Researcher: An aspartate on a strand of the target, a DUF3221 domain-containing protein from Eubacteriales, takes hydrogen bonds from two serines of the starting nanobody.

The target sequence is MKRWLSILAVFGCIVALSGCKNENEKRQAYFNAKVLEINKEYVDVRCIEAFNSGISVDEEFSVTKDVVSAEGVPELNVDDNIRVVFNGDVMESDPLQIGTVYAIYLLDENGEVIPNN

The starting nanobody is EVQLVESGGGLVQPGGSLRLSCAASGFTFSERAMSWVRQAPGKGLEWVSYISASGIVINYADSVKGRFTISRDNSKNTLYLQMNSLRAEDTASYYCARGPAGIGGARVWGQGTLVTVSS

The two are predicted to dock like this:
Amino acid sequence: MKRWLSILAVFGCIVALSGCKNENEKRQAYFNAKVLEINKEYVDVRCIEAFNSGISVDEEFSVTKDVVSAEGVPELNVDDNIRVVFNGDVMESDPLQIGTVYAIYLLDENGEVIPNN
Amino acid sequence: EVQLVESGGGLVQPGGSLRLSCAASGFTFSERAMSWVRQAPGKGLEWVSYISASGIVINYADSVKGRFTISRDNSKNTLYLQMNSLRAEDTASYYCARGPAGIGGARVWGQGTLVTVSS
């Protein structure tokens, strides 16, 4: 596998600019993860609950902190449990990559989402 | 201090085999996924293989599937790469890396071990 980024949104980039938006209005998926390391632009996480997201428990990812939500990303600490909300795309590139990240939420001790506002 | 030290590289003929080892220290090895990446002379980095912390999730680059086997021994803090049916294009410096090696750059890398496949 090459060391370059997966082709982000290459599917239908030219042809489906309008069509992809309409076809994918409900394309929202999530997984729950534990924070392993916090970096300037990314956070490394390990999946703890997959929820039929195309991601396996025990997989590690680098997740961008540059999320779509205007509220940004909450303050994160190592060992926090979080929910990563994304467009559902999982690319079998190396390392495994996920598509557009909409939001990251902290989870409370009951596994419920803590709002970012 | 986090350290990854690769070993086991060398000169081998096409069709031969080598086993690389990566000794890890300075972190809880059993809690982290590991990867092998390689860099051929004058080329960019190429991901080779990934293994999750528990060893349940394993992935390979298409170029090495069926020939290379990644494994780990969490009791010895050691990552392995068994390389069989080696080809000239496998010539590279091989690096172990903690976690996914990709977007956001390398986190922790070893110094590498050179594998040369030449007749």

Modeller: That is Asp58, numbering each chain sequentially rather than by an antibody scheme. None of these binders has been made or assayed, so structures and binding effects are all predictions.

Researcher: In the binder, CDR2 Ser52 hydrogen-bonds to and rests against target Asp58, while CDR3 Gly102 grazes target Pro95. Should p.Ser52Tyr with p.Gly102Val be avoided?

Modeller: Yes, predicted binding drops sharply, with no reliable pose. Either larger side chain could crowd the interface.

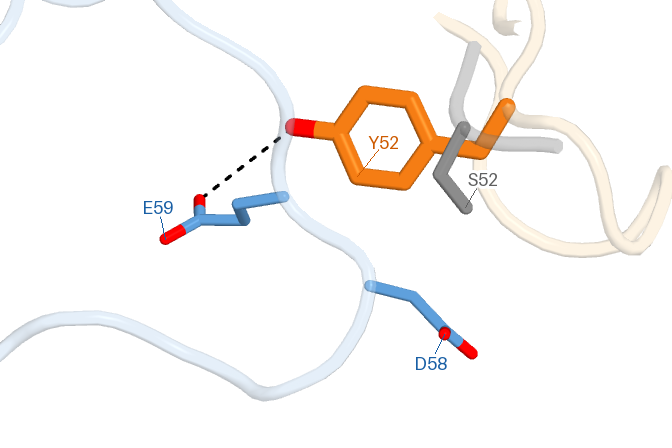
p.Ser52Tyr near target Asp58 and Glu59, with the old side chain gray, the new orange and target residues blue. Here and below, any dashes link polar atoms that lie close in one sampled model; the text follows the consensus of the predictions, so the two can differ.

Researcher: CDR1 Ala33 lies against target Glu60 and bonds to it through the backbone. Could p.Ala33Val give a tighter hold?

Modeller: No, the modelled hold is looser and the placement uncertain. A branched side chain may not fit so close to Glu60.

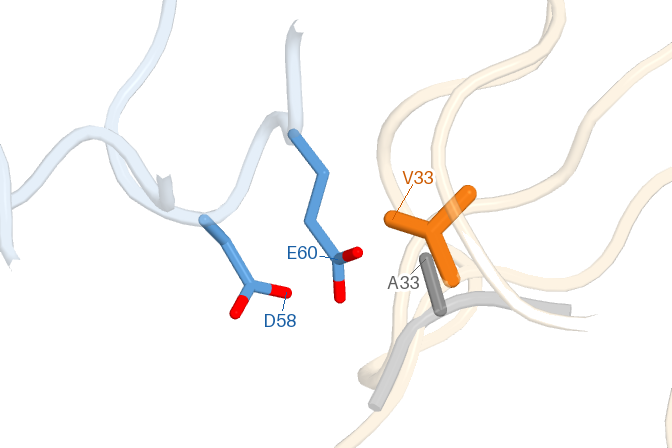
p.Ala33Val near target Asp58 and Glu60.

Researcher: Does p.Ser52Asp, replacing that hydroxyl beside target Asp58, strengthen binding?

Modeller: No, predicted binding gets much weaker, and no dependable complex emerges. Two facing carboxylates probably repel.

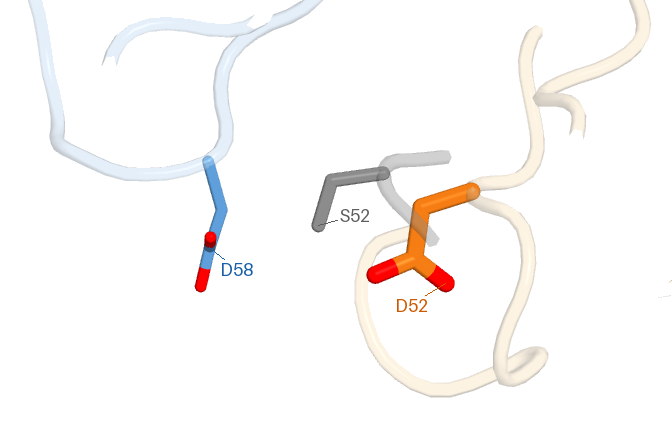
p.Ser52Asp beside target Asp58.

Researcher: CDR2 Ser54 bonds to target Asp58 through backbone and side chain; CDR3 Ala101 brushes target Pro95. Should p.Ser54Asp with p.Ala101Phe go into affinity maturation?

Modeller: No, the pair seems to undermine predicted binding, leaving the pose unresolved. Repulsion from Asp58 is plausible, though the phenylalanine may contribute.

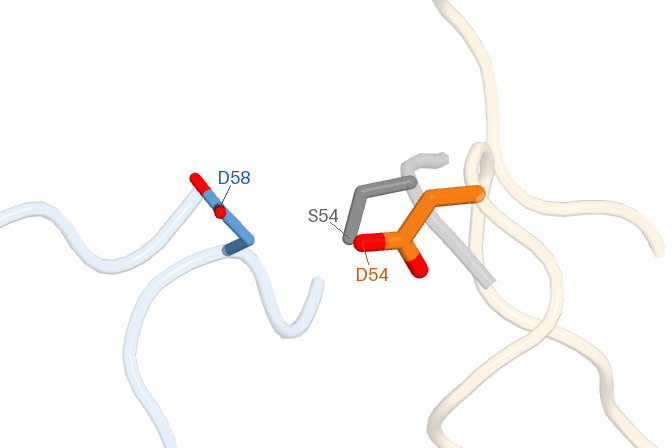
p.Ser54Asp beside target Asp58.

Researcher: How would you describe the impact of p.Ala33Ser with p.Ser54Asp, at the contacts with target Glu60 and Asp58?

Modeller: Strongly negative, the model suggests, with no trustworthy pose. The added acid is again a suspect, but it isn't isolated.

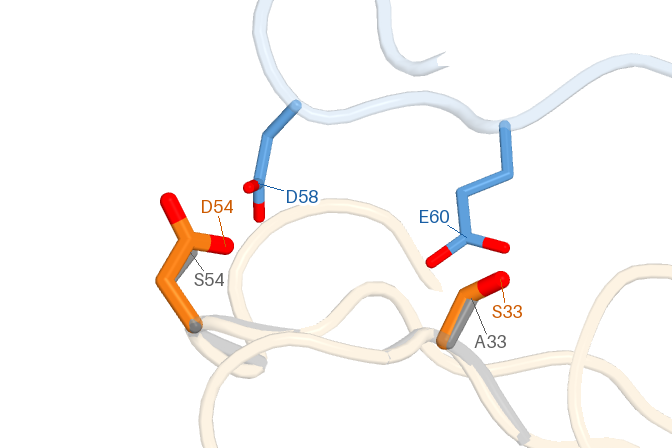
p.Ala33Ser and p.Ser54Asp overlaid on the template's pose, near target Asp58 and Glu60.

Researcher: Can you tell me whether p.Ala33Tyr with p.Ala101Glu, beside target Glu60 and Pro95 respectively, improves or worsens binding?

Modeller: It greatly worsens predicted binding, and the nanobody finds no convincing position. Tyrosine may be too bulky, and glutamate brings negative charge to an acidic surface.

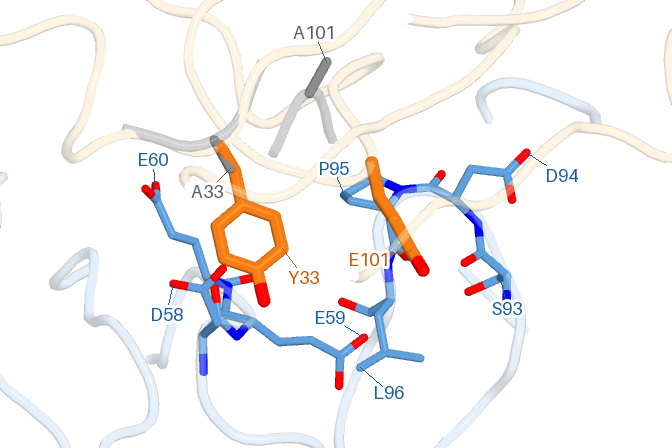
p.Ala33Tyr and p.Ala101Glu overlaid on the template's pose, near target Glu59, Glu60 and Pro95.

Researcher: The binder's CDR2 Val57 touches target Glu59, and CDR3 Ile103 touches target Tyr42. Should p.Val57Tyr with p.Ile103Asn be avoided?

Modeller: Not necessarily; the prediction is neutral, so the template stays. Tyr57 contacts target Ser56 and Glu59, Asn103 only skims target Gln97, and Ser52 lets go of Asp58. Gains and losses may cancel.

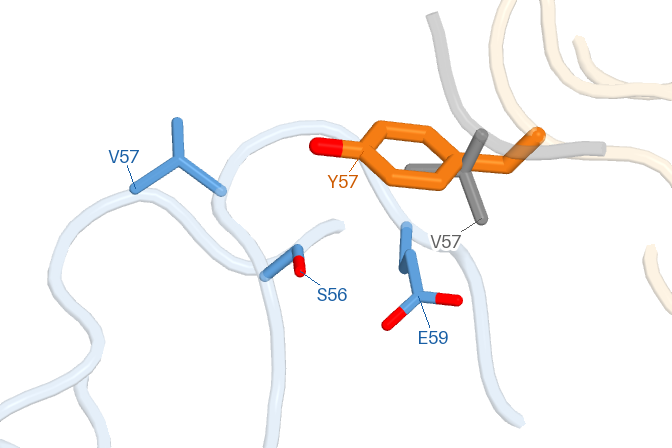
p.Val57Tyr near target Ser56, Val57 and Glu59.

Researcher: Could p.Ser54Thr, at the serine bonded to target Asp58, tighten the hold?

Modeller: Yes, the predicted hold is tighter, and this becomes the template. Threonine keeps the hydrogen bonding and adds packing against Asp58, probably through its methyl group. The pose shifts: binder Ala53's backbone bonds to Asp58 and Trp47 to target Asp94, while Arg32 and Arg98 lose salt bridges to target Glu37, and Arg107 its bond to target Ser62.

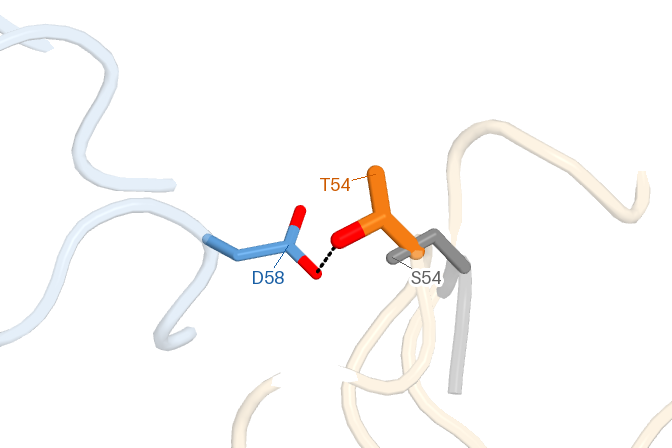
p.Ser54Thr beside target Asp58.

Researcher: CDR1 Arg32 leans on target Leu36 and Glu60, forming a salt bridge with the latter. Does p.Arg32Gly strengthen binding?

Modeller: No, computed binding is far weaker, without a settled pose. Glycine supplies neither charge nor packing, and may loosen the loop.

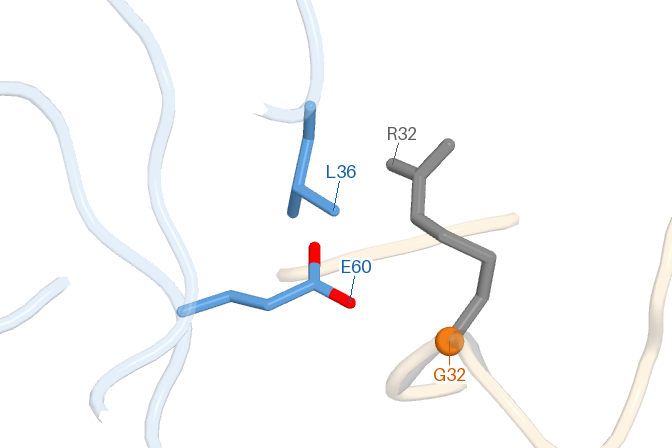
p.Arg32Gly overlaid on the template's pose, near target Leu36 and Glu60.

Researcher: CDR2 Tyr50 hydrogen-bonds to the backbone of target Glu60, which CDR3 Gly99 just reaches. Should p.Tyr50Phe with p.Gly99Leu go into affinity maturation?

Modeller: No, they seem to undermine predicted binding badly, and no credible complex forms. Leucine might distort CDR3, but its effect can't be separated from the phenylalanine's.

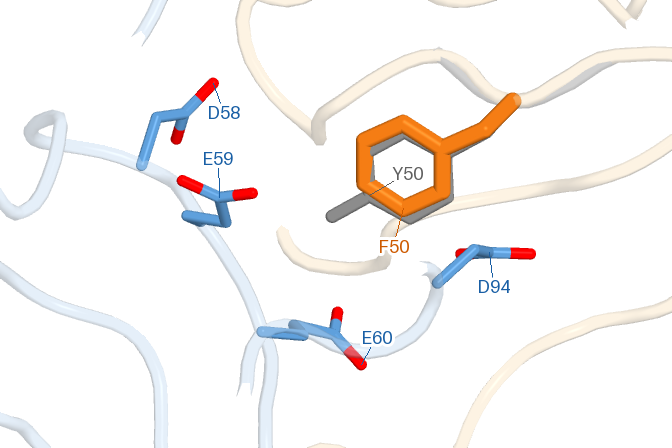
p.Tyr50Phe overlaid on the template's pose, near target Glu59, Glu60 and Asp94.

Researcher: CDR3 Pro100 sits against target Glu60 and Pro95, and Ser52 bonds to target Asp58. What is the impact of p.Ser52Gln with p.Pro100His?

Modeller: Very negative in the prediction, with the docking left uncertain. Glutamine may be too long, or the loop may need proline's rigidity.

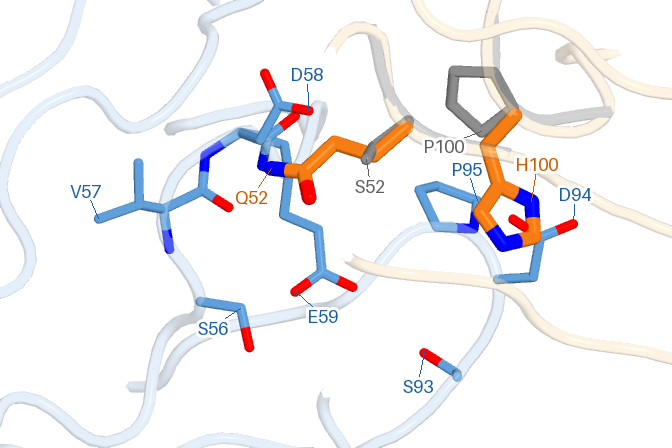
p.Ser52Gln and p.Pro100His overlaid on the template's pose, near target Asp58, Glu59 and Pro95.

Researcher: Does p.Tyr50Asn, replacing the tyrosine bonded to target Glu60's backbone, improve or worsen binding?

Modeller: It improves predicted binding and is carried forward. Asn50 makes no lasting target contact, and binder Trp47 leaves target Asp94. However, Arg32 and Arg98 regain target Glu37, and Pro100 meets target Asp44. The smaller residue may let the nanobody settle differently.

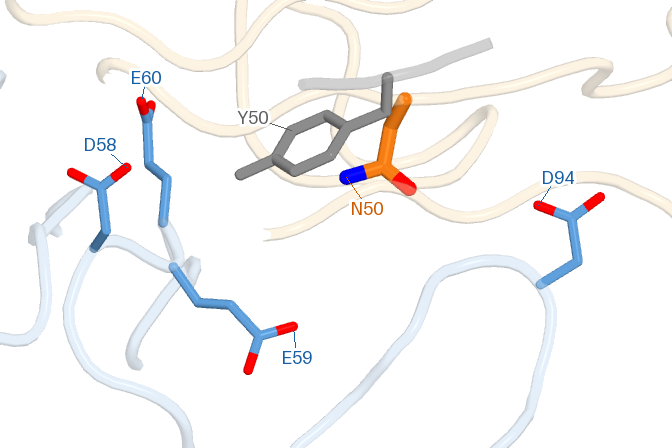
p.Tyr50Asn near target Glu59, Glu60 and Asp94.

Researcher: CDR2 Gly55 has only a glancing contact with target Asp58. Should p.Gly55Tyr be avoided?

Modeller: Yes, predicted binding drops. Tyrosine's contact is just as marginal, so the contacts don't explain it. The turn may need glycine's flexibility.

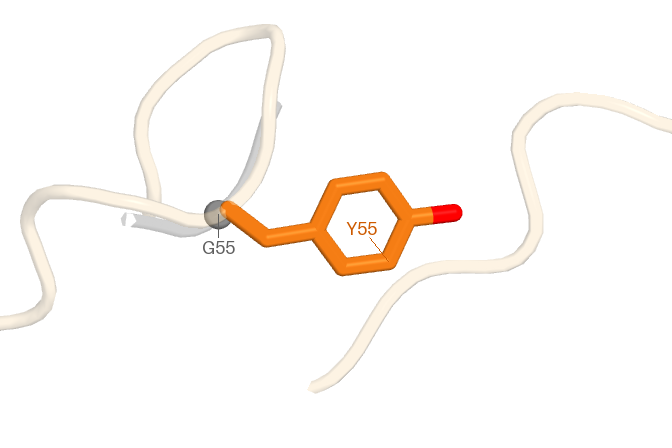
p.Gly55Tyr, with no target residue close enough to draw.

Researcher: CDR2 Ile56 rests on target Asp58, and Ala33 on target Glu60. Could p.Ala33Ser with p.Ile56Lys give a tighter hold?

Modeller: No, the modelled hold stays similar, and neither is kept. Ser33 preserves alanine's contacts, Lys56 scarcely reaches Asp58, and binder Arg107 gains a hydrogen bond to target Tyr42. Positive charge without a partner apparently adds little.

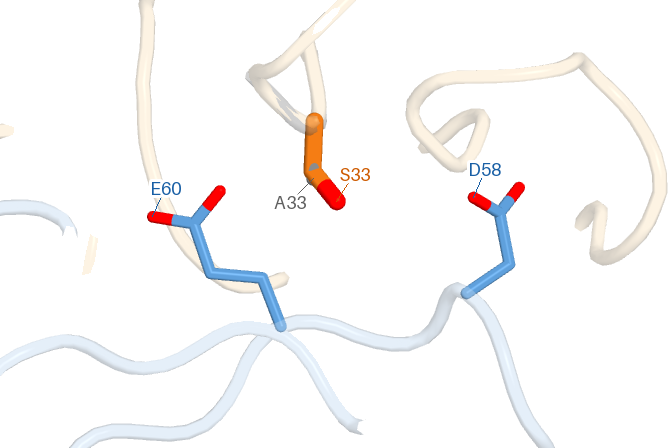
p.Ala33Ser near target Asp58 and Glu60.

Researcher: CDR3 Arg107 lies on target Tyr42, pairs with Asp44 and hydrogen-bonds to Ser62. Does p.Arg107Leu strengthen binding alongside p.Ile56Leu, which borders target Asp58?

Modeller: No, predicted binding weakens greatly, with no secure pose. Leucine can't make arginine's polar contacts, a likely cause, though position 56 could matter too.

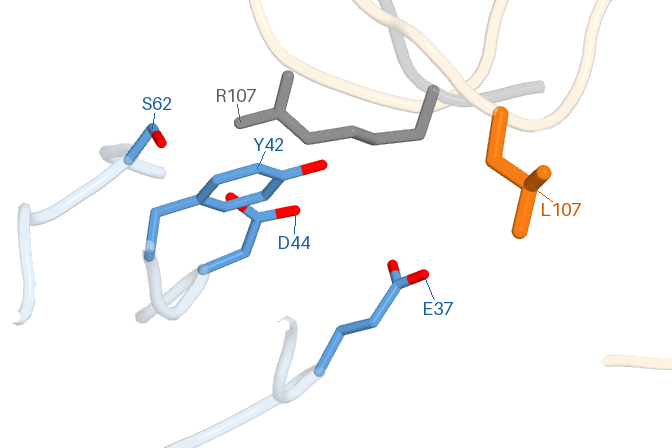
p.Arg107Leu overlaid on the template's pose, near target Tyr42, Asp44 and Ser62.

Researcher: Pro100 now nestles against target Asp44, Glu60, Phe61 and Ser62, while Gly55 grazes target Asp58. Should p.Gly55Ala with p.Pro100Glu go into affinity maturation?

Modeller: No, predicted binding suffers heavily, and the pose is undetermined. Glutamate would sit among acids, and losing the glycine may add strain.

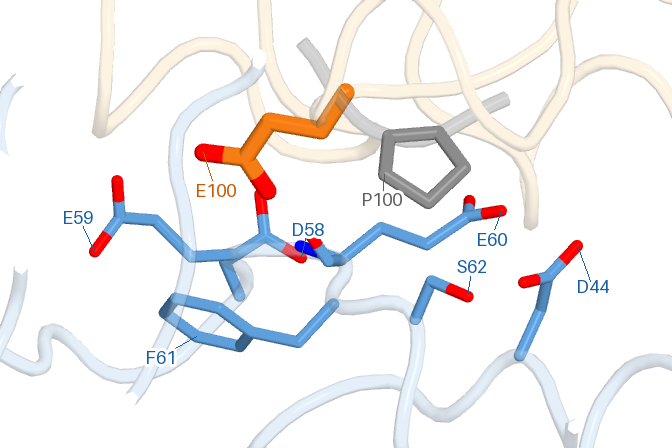
p.Pro100Glu overlaid on the template's pose, near target Asp44, Glu60, Phe61 and Ser62.

Researcher: Ala101 lightly touches target Pro95 and Leu96, and Ala33 contacts target Glu60. How would you describe the impact of p.Ala33Ser with p.Ala101Arg?

Modeller: Positive, by the prediction, and both enter the template. Arg101 forms salt bridges with target Glu59 and Glu92, lies against Leu96 and bonds to it backbone to backbone. Ser33 keeps its Glu60 contacts. Arginine is the likelier contributor, although no candidate isolates it.

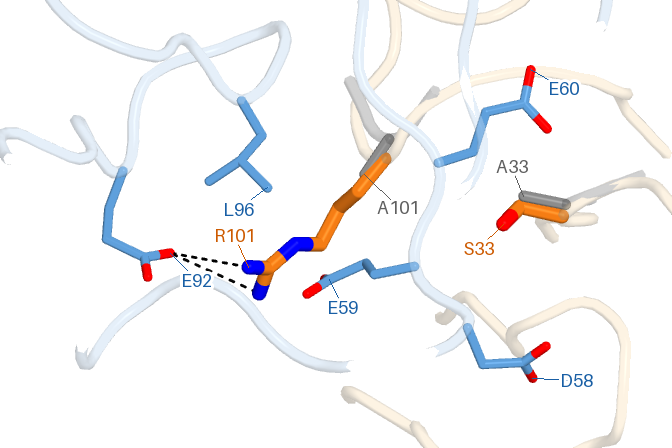
p.Ala33Ser and p.Ala101Arg near target Glu59, Glu60, Glu92 and Leu96.

Researcher: CDR3 Gly104 bonds through its backbone to target Asp94, and Arg107 still engages target Tyr42, Asp44 and Ser62. Does p.Gly104Trp with p.Arg107Phe improve or worsen binding?

Modeller: It worsens predicted binding severely, leaving no well-defined complex. Phenylalanine forfeits the salt bridge, and tryptophan may crowd the loop.

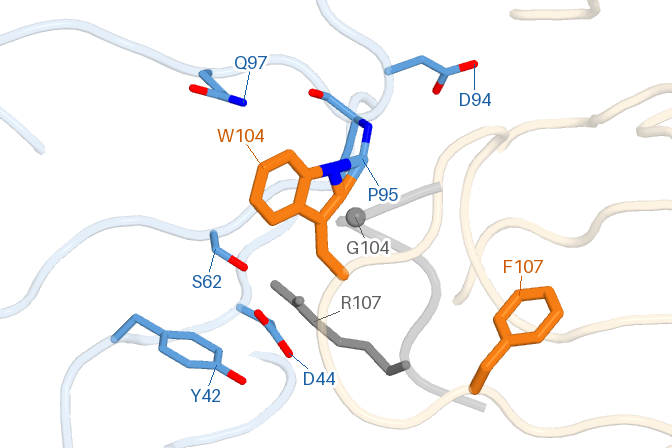
p.Gly104Trp and p.Arg107Phe near target Tyr42, Asp44, Ser62 and Asp94.

Researcher: Binder Asn50 has no persistent target contact. Should p.Asn50Tyr be avoided?

Modeller: Not necessarily; it is neutral in the model, so Asn50 stays. Tyrosine bonds to target Glu60's backbone again and touches Glu59, while binder Arg32 adds packing on target Glu37. Asparagine's earlier advantage apparently depends on the surrounding sequence.

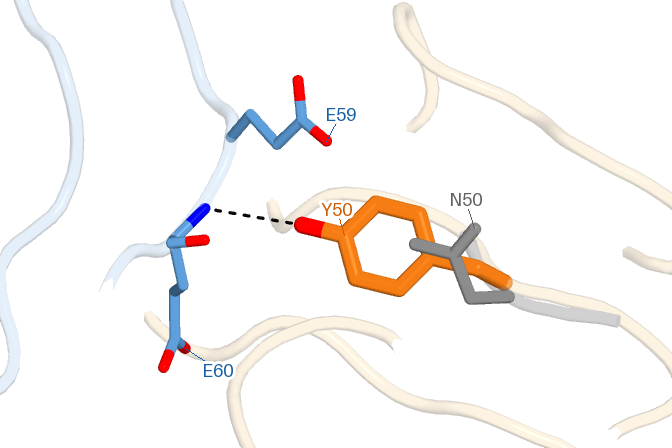
p.Asn50Tyr near target Glu59 and Glu60.

Researcher: Which design comes out best overall?

Modeller: The one carrying p.Ala33Ser, p.Tyr50Asn, p.Ser54Thr and p.Ala101Arg. It is predicted to bind far better than the start, with moderate confidence in its interface.

Its sequence is EVQLVESGGGLVQPGGSLRLSCAASGFTFSERSMSWVRQAPGKGLEWVSNISATGIVINYADSVKGRFTISRDNSKNTLYLQMNSLRAEDTASYYCARGPRGIGGARVWGQGTLVTVSS

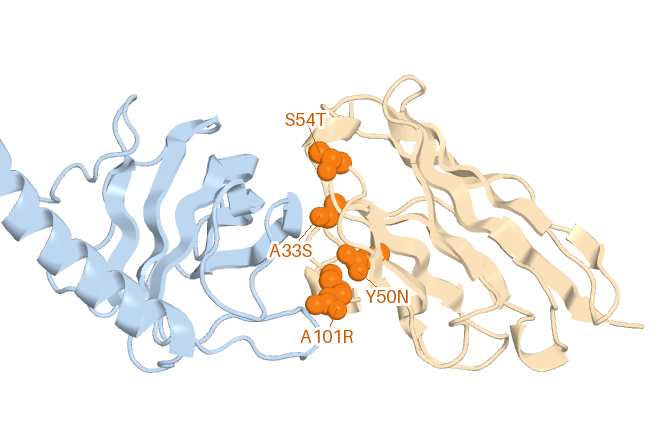
The final complex, with the target pale blue, the binder pale orange and side chains that differ from the start as orange spheres.

Researcher: What does this target want from a binder?

Modeller: The predictions favor arginines placed to meet its acids: binder Arg32 at target Glu37 and Glu60, Arg98 at Glu37, Arg101 at Glu59 and Glu92, and Arg107 at Asp44. Around target Asp58 they favor small hydroxyl residues, Ser52 and Thr54, with glycine at binder position 55. Position 33 suits alanine or serine against target Glu60, Pro100 provides central packing, and the backbone of Ile103 and Gly104 holds target Asp94. Position 50 accepts asparagine or tyrosine.

They disfavor acids near Asp58 or in CDR3, bulk at position 33 or at the loop glycines, and removing Arg32 or Arg107. Several of those warnings rest on paired substitutions, so individual blame remains uncertain.